Designing a nanobody against a RidA family protein

The target is a RidA family protein from a Rhodospirillaceae bacterium: MPRHNIATGKKSQVANAHSAGIRASGEFLFTSGITPRDENGDLVGAGDMAMQIRQTLSNLEDVLQAGGAGFGDVVKFTVFVTDIESFVATRREGGTGLERAMTAAPALTLVEISRLAHPGMMVEIEATAQTG

The starting nanobody, numbered sequentially along its chain: EVQLVESGGGLVRAGGSLRLSCAASLRTFPFIFYAAGWFRQDPGKEREFVAAISGNGDITSYPDSVKGRFTISKDNARNAVYLQMNNLKPEDTAVYYCAVIALGFTDDEEYDYWGQGTQVTVSS

Predicted starting complex, target first:
């Protein structure tokens, strides 16, 4: 399905890693906020932002695939973190899956919040994907 | 980690065309994990955004000053970014730079790696 990535030409909107907006139509998959828990429900990577991102994106990819989608179909990510500097720093290290998740320039919201539902949890990600 | 080399600049008459190329030498990550852009600058002036392209090559952005005349493209297999410039005008005269940013979230205004630039001169 075609989608239309939107930019208005402002410097703050010329980010080539994500889009300022996306207009799309069709069928959509909405995920819950996905967290860095393993198959037993236990937190992975307490105190380790990169490990938590890796687990969260792996879990998110599983949900997308179960719904017939992949990262390339995502039109919007929303990312909640407890430490924005730690999150941004993981981009330079690589290997968390952010690089794969962002190749199609989805719309993105990244915000720092005071806490997530579990004391050691540092990241939660939700996605909206276009499935048809 | 990334080295960028532009080529294809030169002198052209107004109304003409040029195609700029940017070759990337990569150390760690494949080129699809970088978004890319072209910028231009005259001496003594601020650098101006010209074109941007997503990591997978499918999403492009242009300011109104070049929209419809310039086309950015990306060949991830060849580690290259291109700028096709058509219907060139004297005001397009500038040094053109390619730049890339590693994918992930970062400051939207800062690209991580820049080329040395290539001169484009458009005569009346």
């Amino acid at each position: 399905m075609p989608r239309h990535n939107i930019a208005t030409g402002k410097k703050s909107q010329v980010a080539n890693a994500h889009s300022a907006g996306i207009r799309a139509s069709g069928e959509f998959l909405f995920t819950s906020g996905i967290t860095p828990r393993d198959e037993n429900g236990d937190l992975v990577g307490a105190g380790d932002m990169a490990m938590q991102i890796r687990q969260t994106l792996s879990n998110l990819e599983d949900v997308l695939q179960a719904g017939g989608a992949g990262f390339g179909d995502v039109v919007k990510f929303t990312v909640f973190v407890t430490d924005i500097e730690s999150f941004v720093a993981t981009r330079r290290e690589g290997g968390t899956g952010l690089e794969r998740a962002m190749t199609a320039a989805p719309a993105l919201t990244l915000v720092e919040i005071s806490r997530l539902a579990h004391p050691g949890m540092m990241v939660e990600i939700e996605a909206t994907a276009q499935t048809g | 980690e990334v080295q960028l080399v532009e080529s294809g600049g030169g002198l052209v008459r107004a109304g003409g065309s040029l195609r700029l190329s940017c070759a990337a030498s990569l150390r760690t990550f494949p080129f699809i994990f970088y978004a890319a852009g072209w910028f231009r600058q005259d001496p003594g002036k601020e650098r101006e955004f010209v074109a941007a392209i997503s990591g997978n090559g499918d999403i492009t952005s242009y300011p109104d000053s070049v929209k419809g005349r310039f086309t950015i493209s990306k060949d991830n297999a060849r580690n290259a970014v291109y700028l096709q410039m058509n219907n060139l005008k004297p005001e397009d005269t500038a040094v053109y730079y390619c730049a890339v940013i590693a994918l992930g979230f970062t400051d939207d205004e800062e690209y991580d790696y820049w080329g040395q630039g290539t001169q484009v001169t458009v005569s009346s």

All structures and binding effects here are computed predictions, not measurements.

True or false: A36M, T106V and Y111E would cost predicted binding. Of the old residues, only Thr106 in CDR3 reaches the target, grazing its Val88. True, a great deal is lost. The design has no reliable pose to explain why, and the start remains the running best.

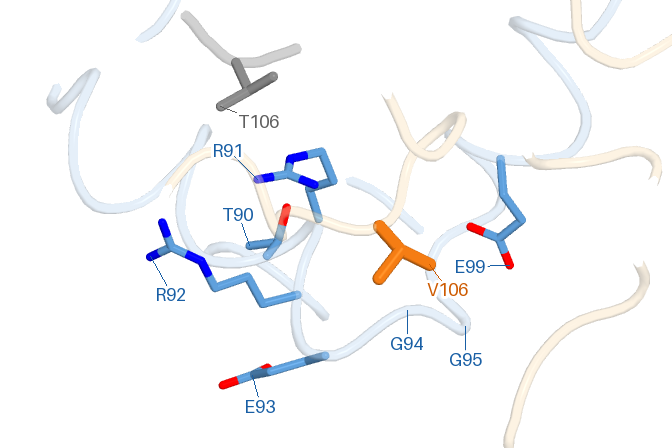
T106V on the earlier pose near target Arg91 and Glu99, with the old side chain gray, the new orange and the target blue. The close-ups each come from a single predicted structure, whose polar contacts are dashed; a bond that most other predictions lack is treated as absent in the text.

Do A102L and T106I affect predicted binding? Ala102's backbone hydrogen-bonds to target Arg91, while Thr106 grazes target Val88. They seem to: binding improves, and both are carried forward. Leu102 rests against target Glu99 and Ile106 against target Arg91, possibly using the carbon stems of those charged side chains.

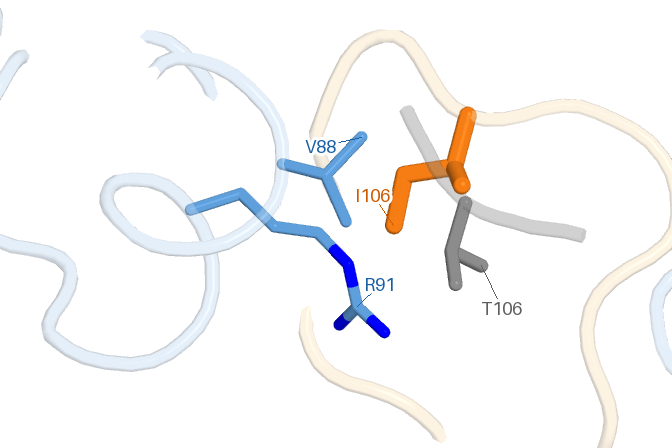
T106I beside target Val88 and Arg91.

Is S54D with L102Y better, worse or the same? Ser54 in CDR2 skims target Asn16, Thr103 and Ala105, and Leu102 meets target Glu99. Far worse than the running best, with no dependable pose predicted. Either the new charge or the bulky ring may fit poorly.

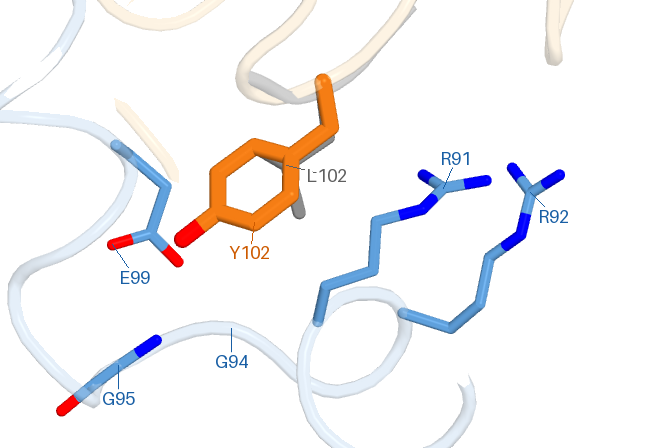
L102Y on the earlier pose near target Arg91, Arg92 and Glu99.

Does the binder gain or lose predicted affinity with S54T and E110R? Ser54 skims the target around Asn16, and Glu110 brushes its Gln13. It loses affinity. Thr54 sits closer to target Asn16 and Ala105, but binder Asp112 loses its salt bridge to target Arg92, which may outweigh that gain.

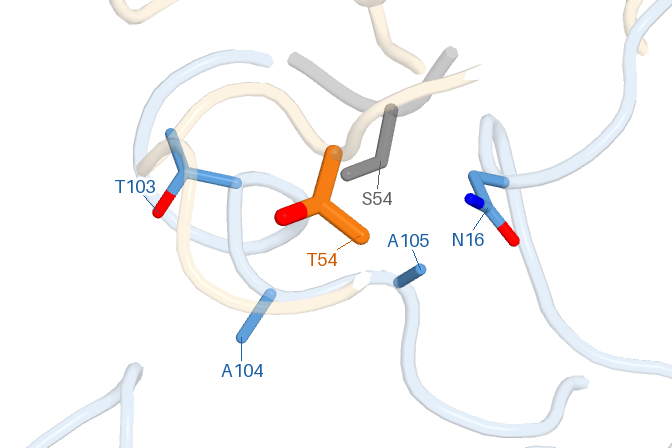
S54T beside target Asn16 and Ala105.

Do A52P, G55L and I106L make the binder less effective? The old residues touch target Asn16, Thr103 (faintly) and Arg91, respectively. Yes, predicted binding weakens. The pose moves, taking Pro52 to target Val14, Leu55 to target Ala17, and Leu106 to target Ile84 and Val88. New hydrophobic contacts are apparently not enough.

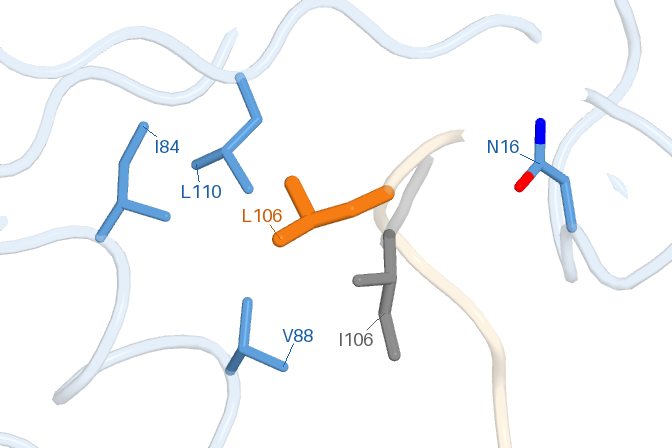
I106L near target Ile84 and Val88, with the old binder overlaid on the new pose.

Up, down or flat: predicted binding after A52I, I53L and D108Y? Ala52 and, lightly, Ile53 touch target Asn16, while Asp108 skims target Ser12 and Val14. Down. Ile52 meets target Lys11 and Val14, and Tyr108 lies against target Ser12. Both replacements of Ala52 so far leave that asparagine, hinting that alanine fits better.

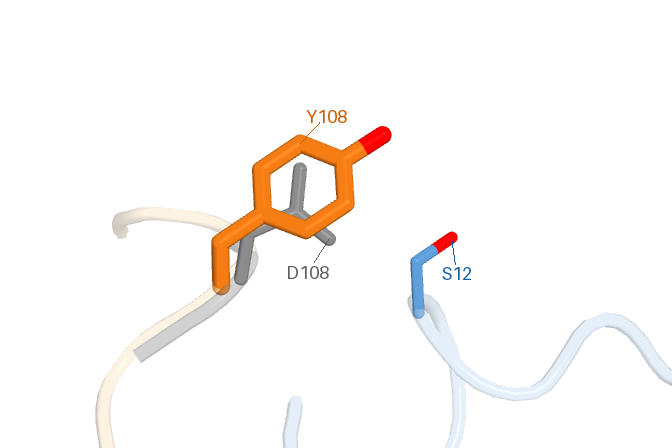
D108Y beside target Ser12, with the old binder overlaid on the new pose.

True or false: L103Y and Y111N would weaken predicted binding. Leu103 nestles among target Ala17, Glu99, Met102 and Thr103, and Tyr111 hydrogen-bonds to the backbone of target Gln13. True, and severely. No trustworthy pose emerges. Tyrosine may crowd leucine's niche, and asparagine may be too short to reach that backbone.

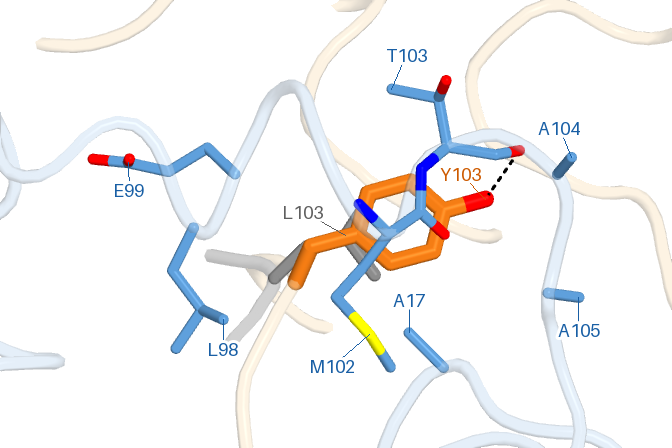
L103Y among target Ala17, Glu99, Met102 and Thr103.

Do G55N, L103E and D108T change predicted binding? Leu103 fills its niche, while Gly55 grazes target Thr103 and Asp108 target Ser12 and Val14. They seem to: binding weakens greatly, and the pose is unresolved. Burying a charge in place of leucine is a plausible cause.

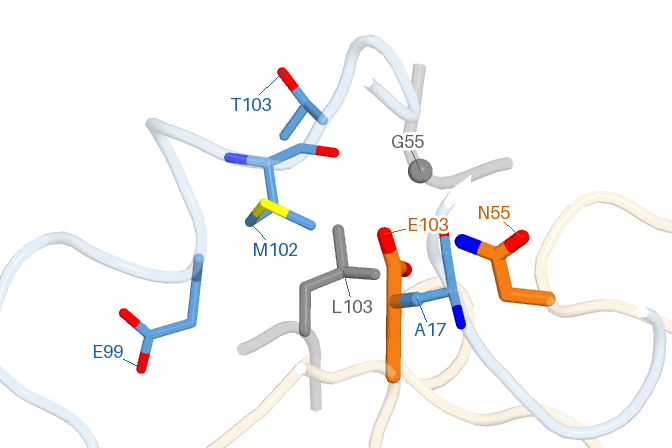
L103E and G55N near target Ala17, Glu99 and Thr103.

How does a design with F33N, G104K and F105G compare with the running best? Phe33 lies on target Glu99 and Arg100, Gly104 skims target Leu98 and Met102, and Phe105 covers a hydrophobic target patch including Phe87, Met102 and Leu108. Far worse, with no convincing pose predicted. Removing both rings probably strips away important packing.

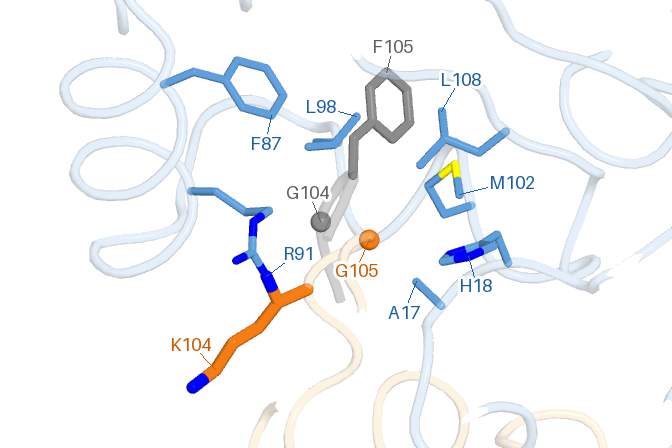
F105G and G104K near target Phe87, Leu98, Met102 and Leu108.

Is predicted affinity gained or lost with A35I and D112L? Ala35 touches target Ala17, and Asp112 forms salt bridges with target Arg91 and Arg92. Lost, by a wide margin. The binder cannot be placed reliably; isoleucine may be too large, and leucine cannot pair with those charges.

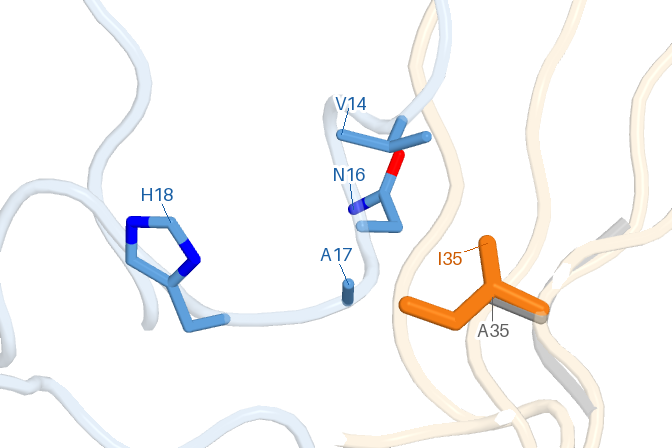
A35I on the earlier pose near target Asn16 and Ala17.

Do T60I and S61G leave the binder less effective? Thr60 has no lasting target contact, while Ser61 hydrogen-bonds to target Asn16. No, predicted binding is about equal, and the running best stands. Neither new residue holds on to the target, so that hydrogen bond looks dispensable.

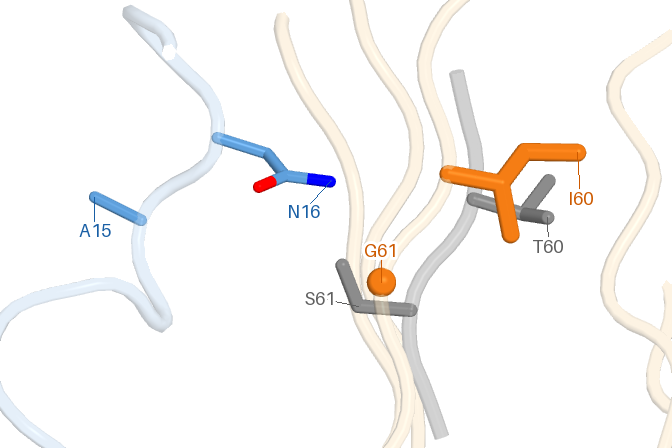
S61G and T60I near target Ala15 and Asn16.

Up, down or flat: modelled binding after S61T and L103F? Ser61 bonds to target Asn16, and Leu103 occupies its niche. Down. In a shifted pose, Thr61 bonds to the backbone of target Gly9, while Phe103 reaches target Arg91 but leaves target Met102 and Thr103. The niche may suit leucine's shape better than a ring.

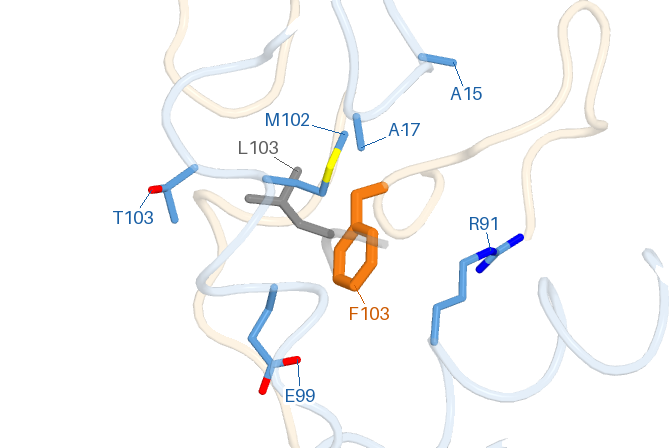
L103F near target Ala17, Arg91 and Glu99.

True or false: I53T, S54G and S61G would cost predicted binding. Ile53 and Ser54 brush target Asn16, and Ser61 bonds to it. False; binding is roughly retained, and the running best stays. The binder repositions and its Ile106 picks up target Asn16, perhaps compensating for the lost contacts.

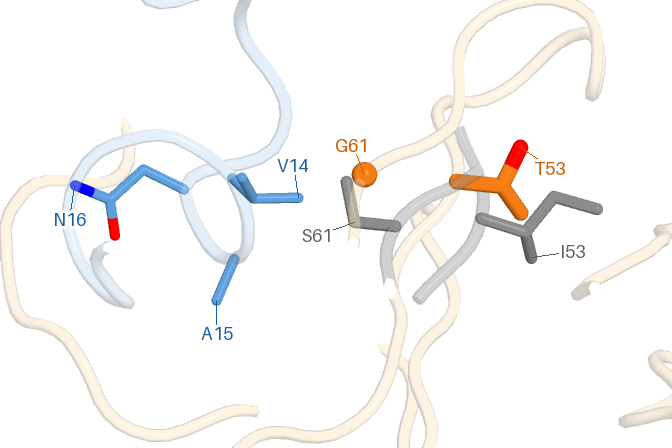
S61G and I53T near target Val14 and Asn16.

Do N56S, L103M and D112S affect predicted binding? Asn56 shares a backbone hydrogen bond with target Thr103, Leu103 sits in its niche, and Asp112 pairs with target Arg91 and Arg92. They seem to: binding falls sharply. Both serines disengage, and Met103 lies along target Ala15 to Ala17. Releasing several anchors together probably explains the drop.

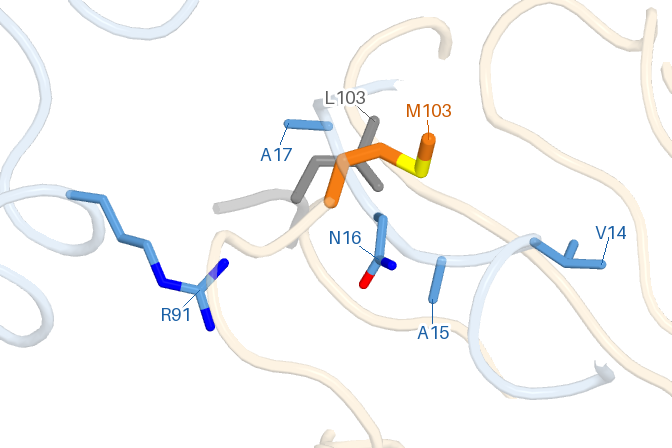
L103M near target Ala15, Asn16 and Ala17, with the old binder overlaid on the new pose.

Is I59S with E110T better, worse or the same? Ile59 rests on target Asn5, and Glu110 brushes target Gln13. Better in the prediction, making this the running best. Ser59 keeps the old contact and adds a backbone hydrogen bond to target Asn16, while binder Tyr111 bonds to the backbone of target Val14 and Ala15. These gains may offset reduced packing by binder Phe105 and a lost salt bridge to target Arg92.

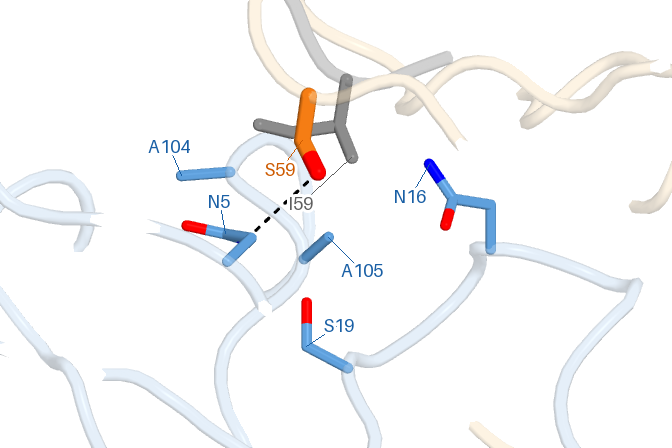
I59S beside target Asn5 and Asn16.

Do I32G, G104T and D112P gain or lose predicted affinity? Ile32 leans on target Thr103, Gly104 lightly touches the target around Arg91 and Leu98, and Asp112 pairs with that arginine. They gain affinity and are carried forward. Thr104 hydrogen-bonds to the backbone of target Arg91 and presses against target Leu98 and Glu99, plausibly filling space that glycine leaves empty. Pro112 gives up the salt bridge. Binder Phe105 now lies against target Arg91 and Arg92, with binder Ile106 on the hydrophobic patch.

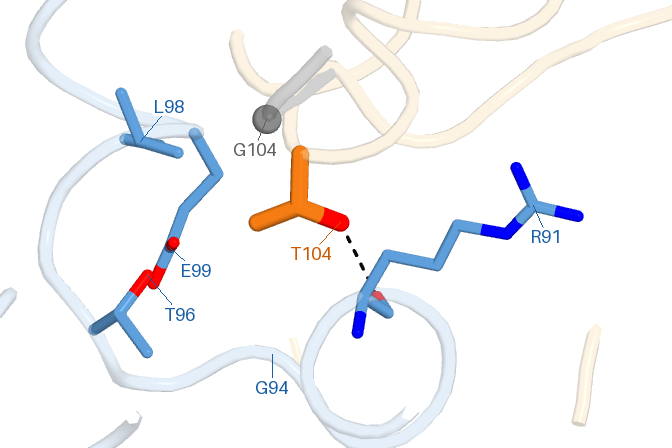
G104T beside target Arg91, Leu98 and Glu99.

Do I53G, S54R and F105L make the binder less effective? Ile53 and Ser54 skim target Asn16, and Phe105 lies on target Arg91 and Arg92. Yes, predicted binding is far weaker. Leu105 reaches the hydrophobic patch, but the pose changes and binder Gly55 and Asn56 lose their backbone bonds to target Thr103. The long Arg54 may be displacing CDR2.

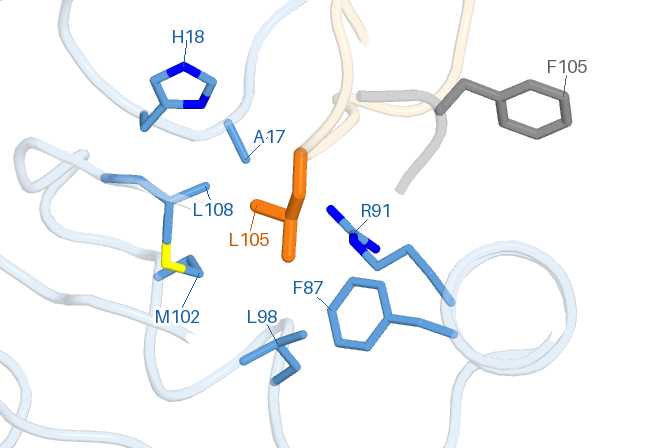
F105L near target Phe87, Met102 and Leu108, with the old binder overlaid on the new pose.

Up, down or flat: predicted binding after T104R, I106H and Y113K? Thr104 bonds to target Arg91, Ile106 covers target Phe87, Met102 and Leu108, and Tyr113 grazes target Arg92. Far down, without a credible pose. The target's arginines may repel the added positive charges, and histidine is probably too polar for the patch.

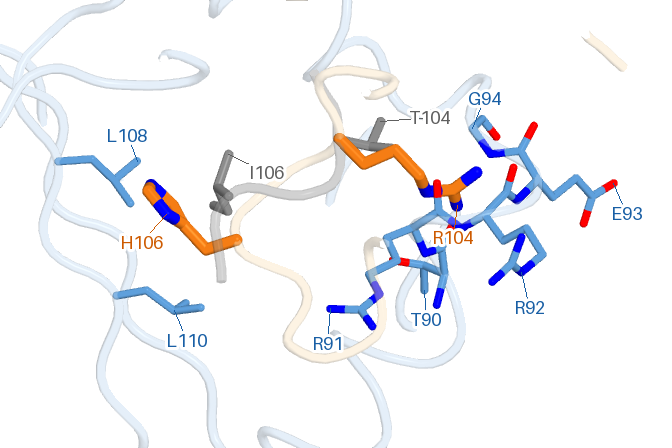
I106H and T104R on the earlier pose near target Arg91, Arg92 and Leu108.

The best design overall combines I32G, I59S, A102L, G104T, T106I, E110T and D112P: EVQLVESGGGLVRAGGSLRLSCAASLRTFPFGFYAAGWFRQDPGKEREFVAAISGNGDSTSYPDSVKGRFTISKDNARNAVYLQMNNLKPEDTAVYYCAVILLTFIDDETYPYWGQGTQVTVSS

It is predicted to bind far better than the start, with moderate confidence in its modelled interface.

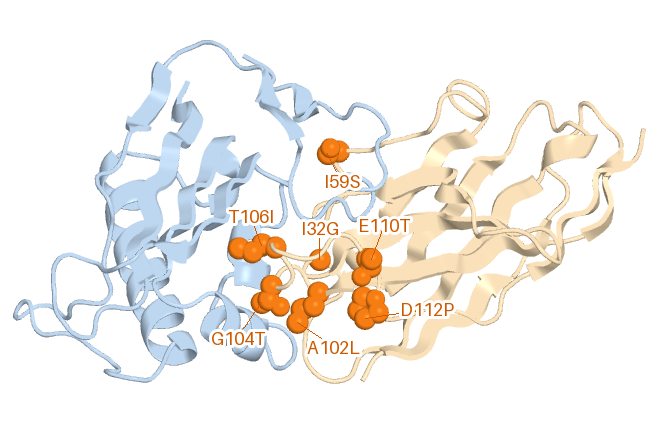
The final complex, with the target pale blue, the binder pale orange and the changed side chains as orange spheres.

The predictions favor an interface built around a largely hydrophobic CDR3. Leu102 rests on target Glu99, Leu103 fills the niche by target Ala17 and Met102, and Ile106 covers target Phe87 and Leu108. Small, polar Thr104 and aromatic Phe105 engage target Arg91, while acidic Asp107 and Asp108 form salt bridges with it. Binder Asp112 appears dispensable in this arrangement.

Around that core, they favor aromatic side chains: Phe29 and Phe33 at target Glu99, and Phe49 and Tyr111 at target Val14. CDR2 seems to do best with compact residues, with Ala52 at target Asn16, Gly55 and Asn56 bonding to the backbone of target Thr103, and Ser59 at target Asn5.

They disfavor rings, charge or methionine at binder position 103, removal of the Phe33 and Phe105 rings, extra bulk at binder positions 52, 54 and 55, and positive charge near the target's arginines. Since every design changes several residues together, each of these preferences remains an inference.